User: The target is a VCBS repeat-containing protein from Bacillota: MSQQIRKNDMLPYEEDLMKNRYLLTMQEGDVTGDGIPDKVYLYGSKTADTKSSFVDNISIVIEDGYSGKNSTITPDFNAGYNPRLFLGDFTADGVDDIKLSINSGGSGGYGYFYIYAYINNIPTEIFNFNQYNALFQYKVDYIDLYRVVVYNVNHDKLFVLDVSYKGDEYVSQYYDESGMLKMPIQGDVLGVNAIMPFIQNEEVNAYELLVYQRIIGPINSDTLGYIENVLSWDGKEFYSTRMSAVIPGLLLNPPVG

The starting minibinder is: MKITIDRLRIFDDDNDGDKKYMIRITFEDDDGISVEISIIIRIDKDGNIYIPKFYVVISYVIR

Folding the sequences together gives this model.
């Protein structure tokens, strides 16, 4: 490993990153649309710190099954935990698209999510979590009688949660014996926590997206519930077809059988 | 009152091989105010059915 500068001007710190570069996973599917399965590789780097499962420099390499040509995708936010791929058709063109998921490792429990599709033979970003977060913003306010109002600013939608399910100890922090709010209290809705592909029946047409964002009280560890947002492809972009605010139900006694 | 039942097959990124479904029941009144109940069902490789949680979705559309 000399300091010899190659014609492509690779620097020593770039060489160190490449030495620690690992193939994390590979999936096969026709992502280019030519009917021939392609190979989709997920790469990442680990630092010299052996105590961390943190992965840096996450990238996708697509090997065209017909030509053998490689294309590389490097997302803007490309470092975190548990990077993983899902291949499936989100655009309803019969061609698999590529979903990348990365856990941030932050206290908010959010992640980095991207979807790529080949458009005009070029891998193109068709979903970006950061752009999604900018489009779906909320205000969260506690009100009397154990209720919390969640208002979607961008789509003018309002939800009301009953937080009495969290128990008497929780509600006594914020409400008096009559159920009246002791003082003004605000929560928040955090960035995307999870995105899960789904279909509504066993026949596969195009995957839709089930997007979850944590609704929190005054501190990040105080989960009140989730925004559940269904996104569908309209031919040009993902759009919300259904939005709900959900709270956890009672735990049943598993297993039933 | 209108009652709607939806079944969603969910694909998450874990590698356990389990099938995951959401059964969503929506109750909507004539004013468009709705309440939902969602039940997550997990089916393992051997066909055993688990209901580890269910969600009570309470949402109001006001306006």
């Amino acid at each position: 490993m000399s300091q010899q500068i190659r014609k492509n001007d690779m620097l020593p710190y770039e060489e160190d990153l490449m030495k620690n570069r690992y193939l994390l996973t590979m999936q096969e599917g026709d992502v280019t649309g030519d009917g021939i399965p392609d190979k989709v590789y997920l790469y990442g780097s680990k630092t010299a710190d052996t105590k961390s499962s943190f992965v840096d420099n996450i990238s996708i390499v697509i090997e065209d099954g017909y030509s053998g040509k490689n294309s590389t995708i490097t997302p803007d936010f490309n470092a975190g935990y548990n990077p993983r791929l899902f291949l499936g058709d989100f655009t309803a063109d019969g061609v698999d698209d590529i979903k990348l998921s990365i856990n941030s490792g932050g206290s908010g429990g959010y992640g980095y999510f991207y979807i790529y599709a080949y458009i005009n033979n070029i891998p193109t970003e068709i979903f970006n979590f950061n752009q999604y977060n900018a489009l779906f913003q909320y205000k969260v306010d506690y009100i009397d009688l154990y209720r919390v109002v969640v208002y979607n600013v961008n789509h003018d939608k309002l939800f009301v949660l009953d937080v009495s399910y969290k128990g008497d100890e929780y509600v006594s922090q914020y409400y008096d014996e009559s159920g009246m709010l002791k003082m003004p209290i605000q929560g928040d809705v955090l960035g995307v926590n999870a995105i899960m592909p789904f279909i509504q029946n066993e026949e596969v047409n195009a995957y839709e997206l089930l997007v979850y964002q944590r609704i929190i009280g005054p501190i990040n560890s105080d989960t009140l519930g989730y925004i559940e947002n269904v996104l569908s492809w309209d031919g040009k972009e993902f759009y919300s077809t259904r939005m709900s605010a959900v709270i956890p139900g009672l735990l049943l006694n598993p297993p039933v059988g | 009152m209108k009652i709607t039942i939806d079944r969603l097959r969910i694909f998450d990124d874990d590698n356990d091989g389990d099938k995951k479904y959401m059964i969503r029941i929506t109750f909507e009144d004539d004013d468009g105010i709705s309440v939902e109940i969602s039940i997550i069902i997990r089916i393992d490789k051997d066909g055993n059915i688990y209901i580890p949680k269910f969600y009570v979705v309470i949402s109001y559309v006001i306006r």

All structures and outcomes here are computed predictions, untested by experiment.

In the first trial, does mutating the binder from L to Y at position 8 and V to I at position 56 improve or worsen predicted binding?

Advisor: It worsens it greatly. In strand 1, L8 packs against target F198, while the larger Y8 also reaches I199 and Q200. In strand 5, I56 gains a backbone hydrogen bond to target G249. However, binder T26 loses its hydrogen bond to target R242, and binder F54 leaves target L250. The starting design remains the parent sequence.

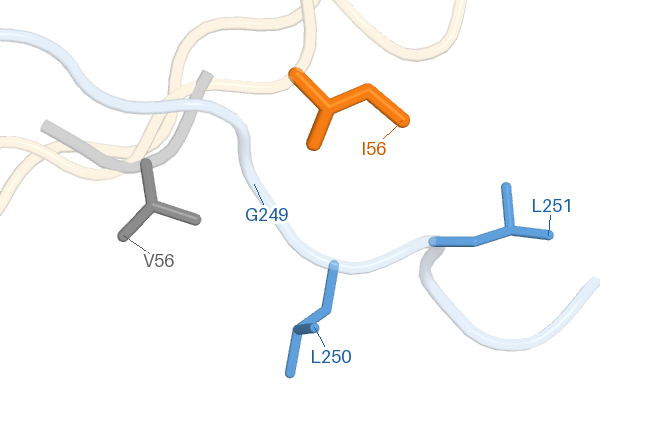
V to I at position 56 near target G249 and L250, with the old binder overlaid on the new pose (old side chain gray, new orange, target blue). Each close-up shows one of several predicted models, with close polar atoms joined by dashes; the text goes by what most predictions agree on, which may be fewer bonds.

User: With L to Y at position 8 and I to V at position 10, is the binder expected to keep, gain or lose binding?

Advisor: It is likely to lose a great deal. Y8 touches target F198 and Q200. Nearby, the shorter V10 keeps target M196 but trades L210 for F198. The same T26 and F54 contacts disappear.

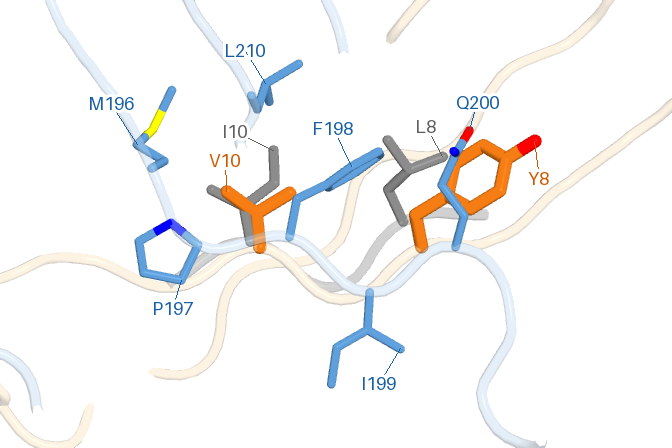
L to Y at position 8 and I to V at position 10, near target M196, F198 and L210.

User: Is complex formation favoured or disfavoured by L to Y at position 8 with N to D at position 15?

Advisor: Strongly disfavoured, in the prediction. Loop position 15 has no lasting target contact either way, and Y8 again meets target F198 and Q200. Tyrosine is common to all three setbacks, suggesting that its bulky ring suits this spot poorly.

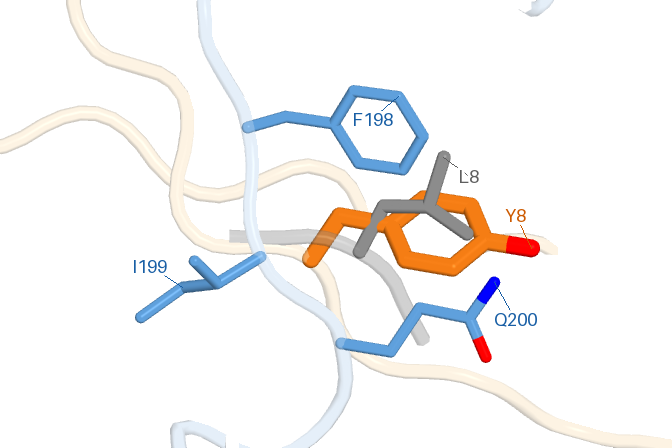
L to Y at position 8, beside target F198, I199 and Q200.

User: Do E to W at position 36 and I to F at position 62 improve or worsen predicted binding?

Advisor: They worsen it. In strand 3, E36 forms a salt bridge with target R242 and a hydrogen bond with S244, whereas W36 only rests against them. Loop residue 62 touches target L158 either way, so the lost polar contacts are a plausible cause.

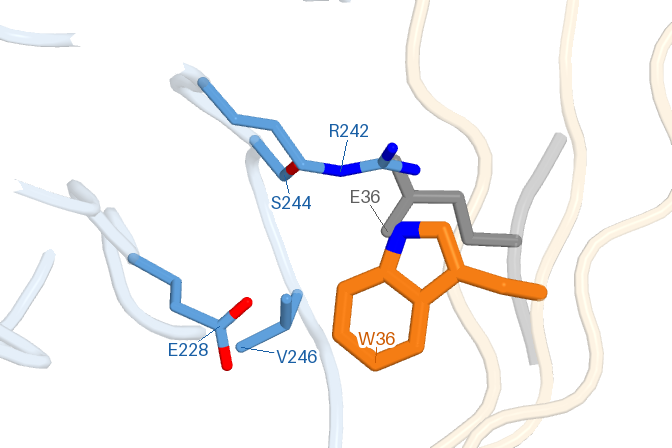
E to W at position 36, near target R242 and S244.

User: What is expected of R to K at position 9 with Y to E at position 60?

Advisor: A likely gain in binding. K9 keeps strand 1's backbone hydrogen bond to target I199 but loses arginine's packing there. Loop residue Y60 lay against target V160; E60 instead contacts F159 and pairs with positively charged K157. Binder I58 also gains a backbone bond to target A245. The new salt bridge may help, though neither mutation is tried alone. Both enter the parent sequence.

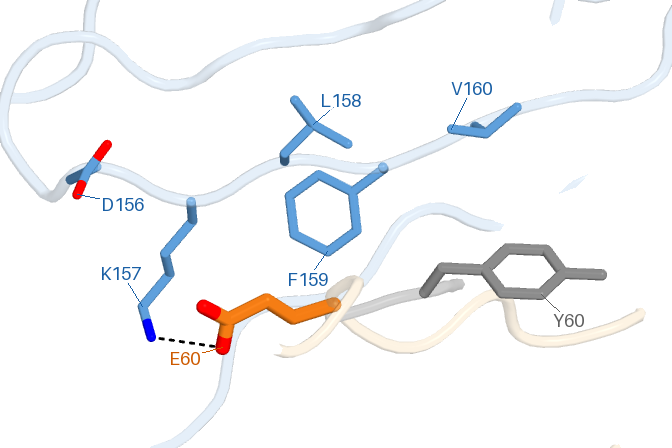
Y to E at position 60, near target K157, F159 and V160.

User: Do F to Y at position 11 and R to K at position 24 favour the complex?

Advisor: Formation is predicted to be about unaffected. Loop residue Y11 preserves phenylalanine's contacts with target F86, P197, I199 and Y207. In strand 2, K24 gains a salt bridge to target E228 but, like arginine, sits near the like-charged R242. The parent sequence stays.

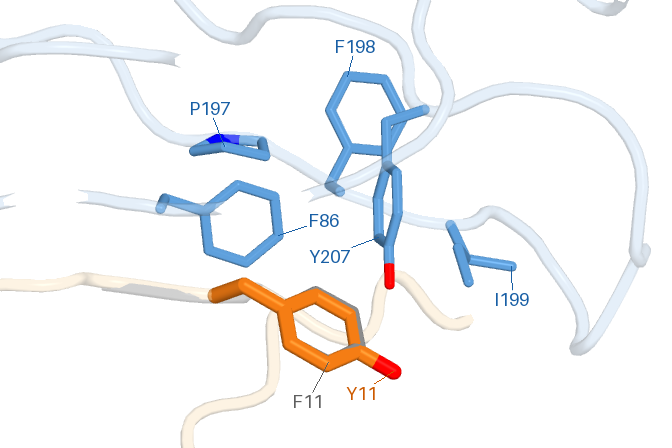
F to Y at position 11, among target F86, P197, I199 and Y207.

User: Is predicted binding better or worse with R to A at position 7 and E to Y at position 60?

Advisor: Far worse. In the parent sequence, strand 1's R7 forms a salt bridge with target E202, as E60 does with K157. Neither replacement is charged, which may matter, but the variant cannot be placed reliably, so its contacts are unknown.

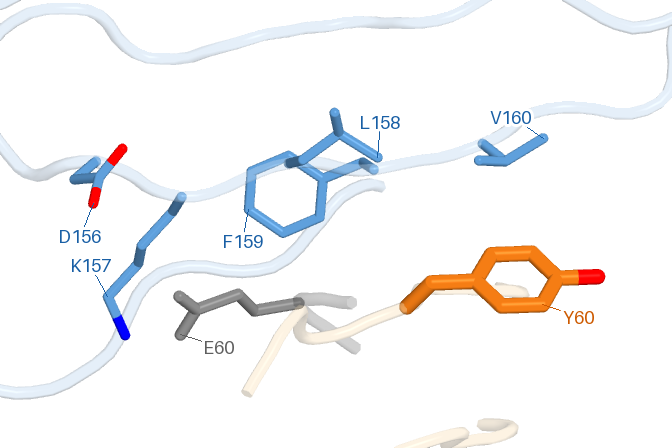
E to Y at position 60, with target K157 and F159.

User: Should I to F at position 40 with V to I at position 56 keep, gain or lose binding?

Advisor: It is likely to gain. In strand 3, I40 has no consistent target contact, but the larger F40 reaches target Y212, as binder Y55 now does. I56 retains valine's backbone bond to target I247 and adds packing against G249. Extra nonpolar contact probably helps, though the credit cannot be divided. Both mutations join the parent sequence.

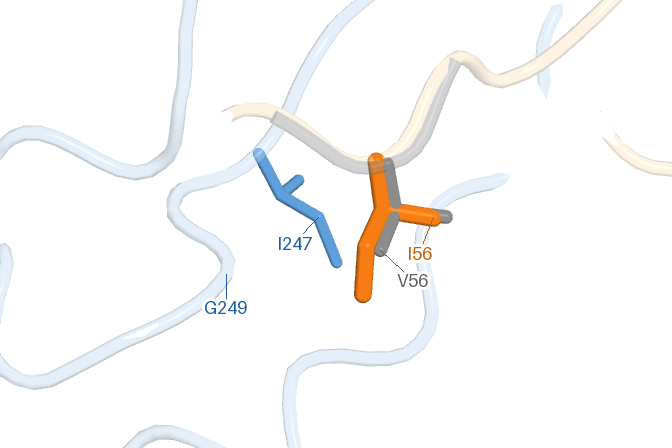
V to I at position 56, beside target I247 and G249.

User: Is the complex favoured by I to E at position 10 with R to D at position 24?

Advisor: It is predicted to be strongly disfavoured, with no dependable binding arrangement. I10 lay against target M196, and R24 against target R242. An acid might seem attractive near R242, but a charge beside nonpolar M196 could be costly. Their separate effects are unresolved.

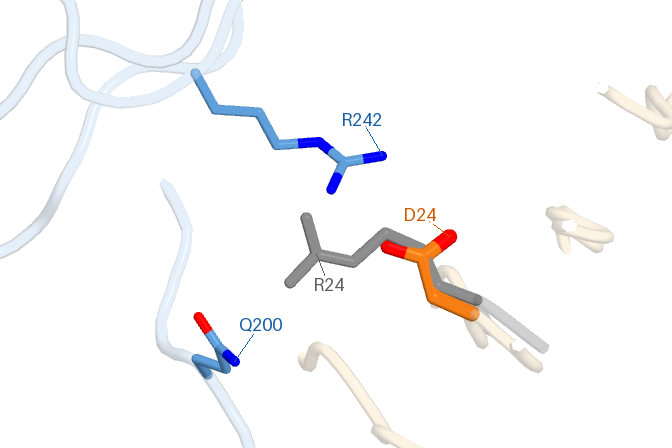
R to D at position 24 near target Q200 and R242, with the variant overlaid on the earlier pose.

User: Do D to Q at position 13 and F to I at position 54 improve or worsen predicted binding?

Advisor: They worsen it. Loop residue D13 forms salt bridges with target R84 and K99 and a hydrogen bond with S101; neutral Q13 merely touches R84 and F86. In strand 5, I54 keeps the backbone bond to target G249 but loses the ring's packing against G249 and L250. Either loss could contribute.

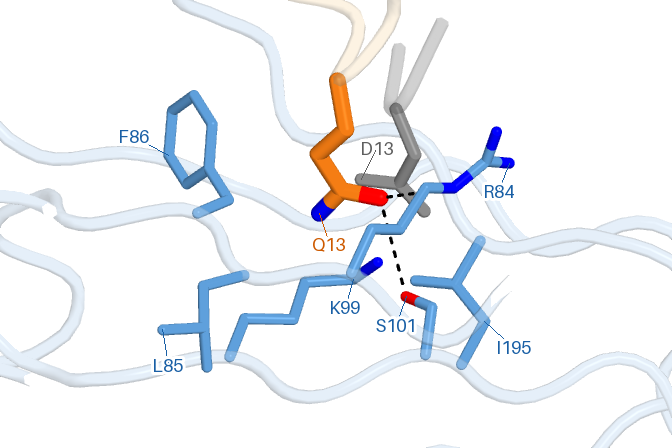
D to Q at position 13, near target R84, F86, K99 and S101.

User: What is expected of L to T at position 8 with E to Q at position 60?

Advisor: A large loss of binding is likely. L8 now contacts target F198 and Q200, but the smaller T8 reaches only F198. Q60 adds hydrogen bonds to the target backbone at L158 and M243, yet gives up the K157 salt bridge. The additions apparently cannot offset the losses.

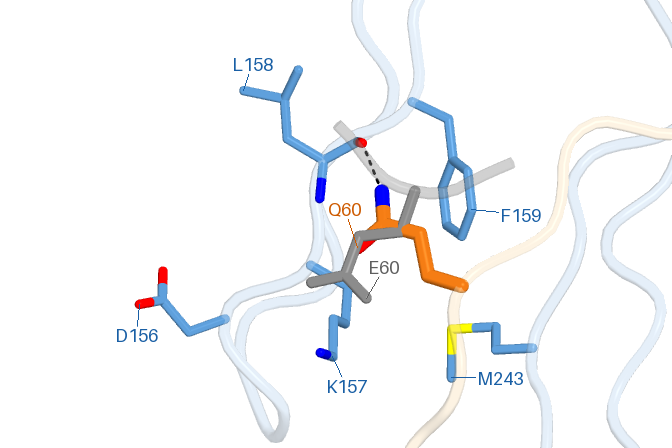
E to Q at position 60, near target K157, L158 and M243.

User: Is the complex favoured or disfavoured by R to Y at position 7 with V to S at position 57?

Advisor: Disfavoured, as modelled. Y7 keeps arginine's backbone bonds to target N201 but replaces the E202 salt bridge with a hydrogen bond and packing. In strand 5, V57 rests on target V246, which the small, polar S57 only grazes. That lost nonpolar contact may matter.

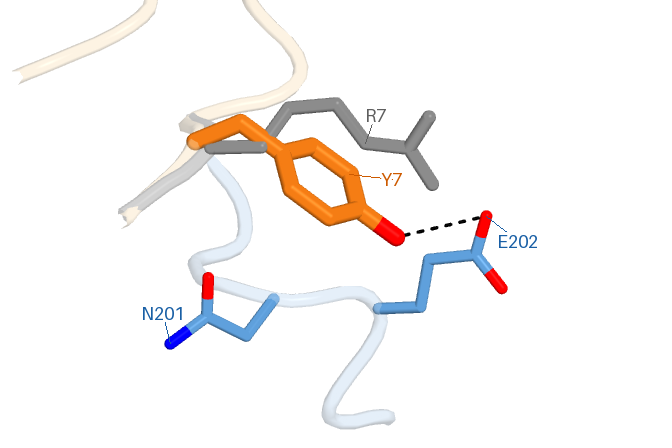
R to Y at position 7, beside target N201 and E202.

User: Do I to F at position 58 and V to S at position 61 help or hurt predicted binding?

Advisor: They hurt it greatly. In strand 5, F58 keeps the backbone bond to target A245 but loses isoleucine's packing. Loop residue S61 loses valine's backbone bond and packing with target L158. Neighbouring binder residues E60 and R63 also shed contacts, suggesting that this end loosens.

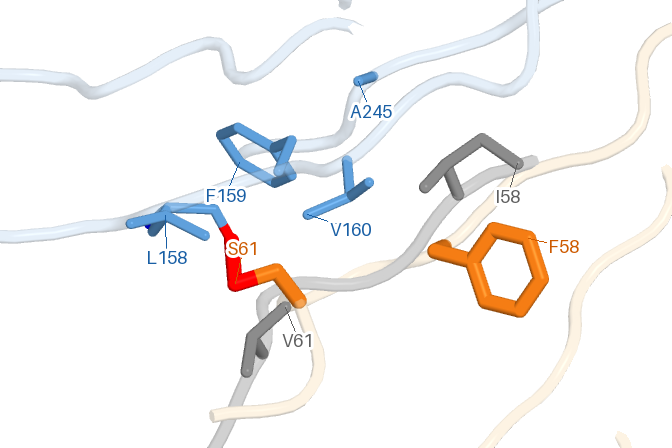
I to F at position 58 and V to S at position 61, near target A245 and L158.

User: With L to N at position 8 and F to V at position 11, is binding expected to hold?

Advisor: It is likely to drop. N8 retains target F198 and Q200 and adds a hydrogen bond to the N201 backbone, while the smaller V11 no longer reaches target I199. Both mutations reduce nonpolar surface, a possible explanation.

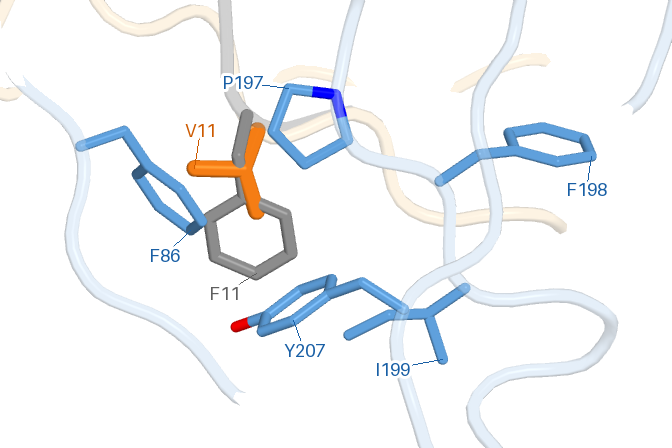
F to V at position 11, among target F86, P197, I199 and Y207.

User: Do R to L at position 7 and S to N at position 38 favour the complex?

Advisor: Predicted formation is essentially unaffected. L7 keeps the backbone bonds to target N201 without the E202 salt bridge. In strand 3, S38 only brushes target E228, whereas N38 hydrogen-bonds to it. The bridge may be dispensable, or the new bond may compensate. The parent sequence stays.

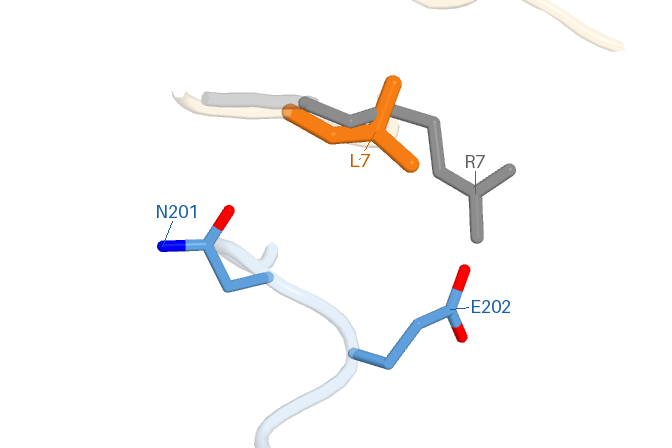
R to L at position 7, beside target N201 and E202.

User: Do E to Q at position 36 and E to Y at position 60 improve or worsen predicted binding?

Advisor: They worsen it. Q36 loses the salt bridge to target R242 and scarcely meets the target. Y60 still lies against target K157 and F159 but cannot pair charges. Both sites appear to prefer an acid, though they change together here.

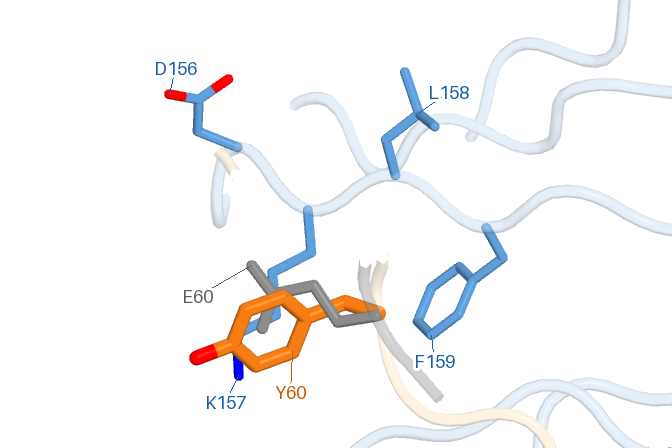
E to Y at position 60, near target K157 and F159.

User: Which design is best overall, and what does this target want?

Advisor: The best carries R to K at position 9, I to F at position 40, V to I at position 56 and Y to E at position 60. Its modelled interface is confident, and it is predicted to bind far better than the start.

Its sequence is: MKITIDRLKIFDDDNDGDKKYMIRITFEDDDGISVEISIFIRIDKDGNIYIPKFYIVISEVIR

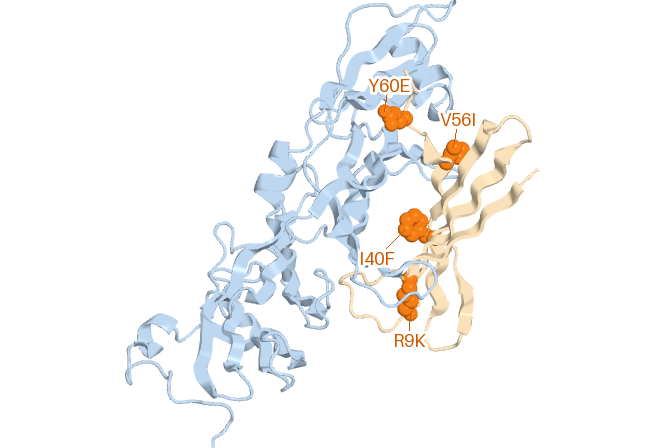
The final complex, with the target pale blue, the binder pale orange and the mutated side chains as orange spheres.

The predictions favour backbone pairing of binder residues 7, 9 and 11 with target N201, I199 and P197, and of binder 54, 56 and 58 with target G249, I247 and A245. Around these strands they favour nonpolar side chains: L8 on target F198, I10 on M196, F or Y at 11 near F86, F40 on Y212, F54 on L250, I56 on G249, V57 on V246, I58 on A245 and V61 on L158. They also favour acids at binder 13, 36 and 60, facing target R84 and K99, R242, and K157 respectively.

Because mutations come in pairs, individual preferences are inferences. The clearest thing to avoid is tyrosine at binder position 8. Designs also fare worse when they remove those acids or put polar residues at 8, 10, 57 or 61.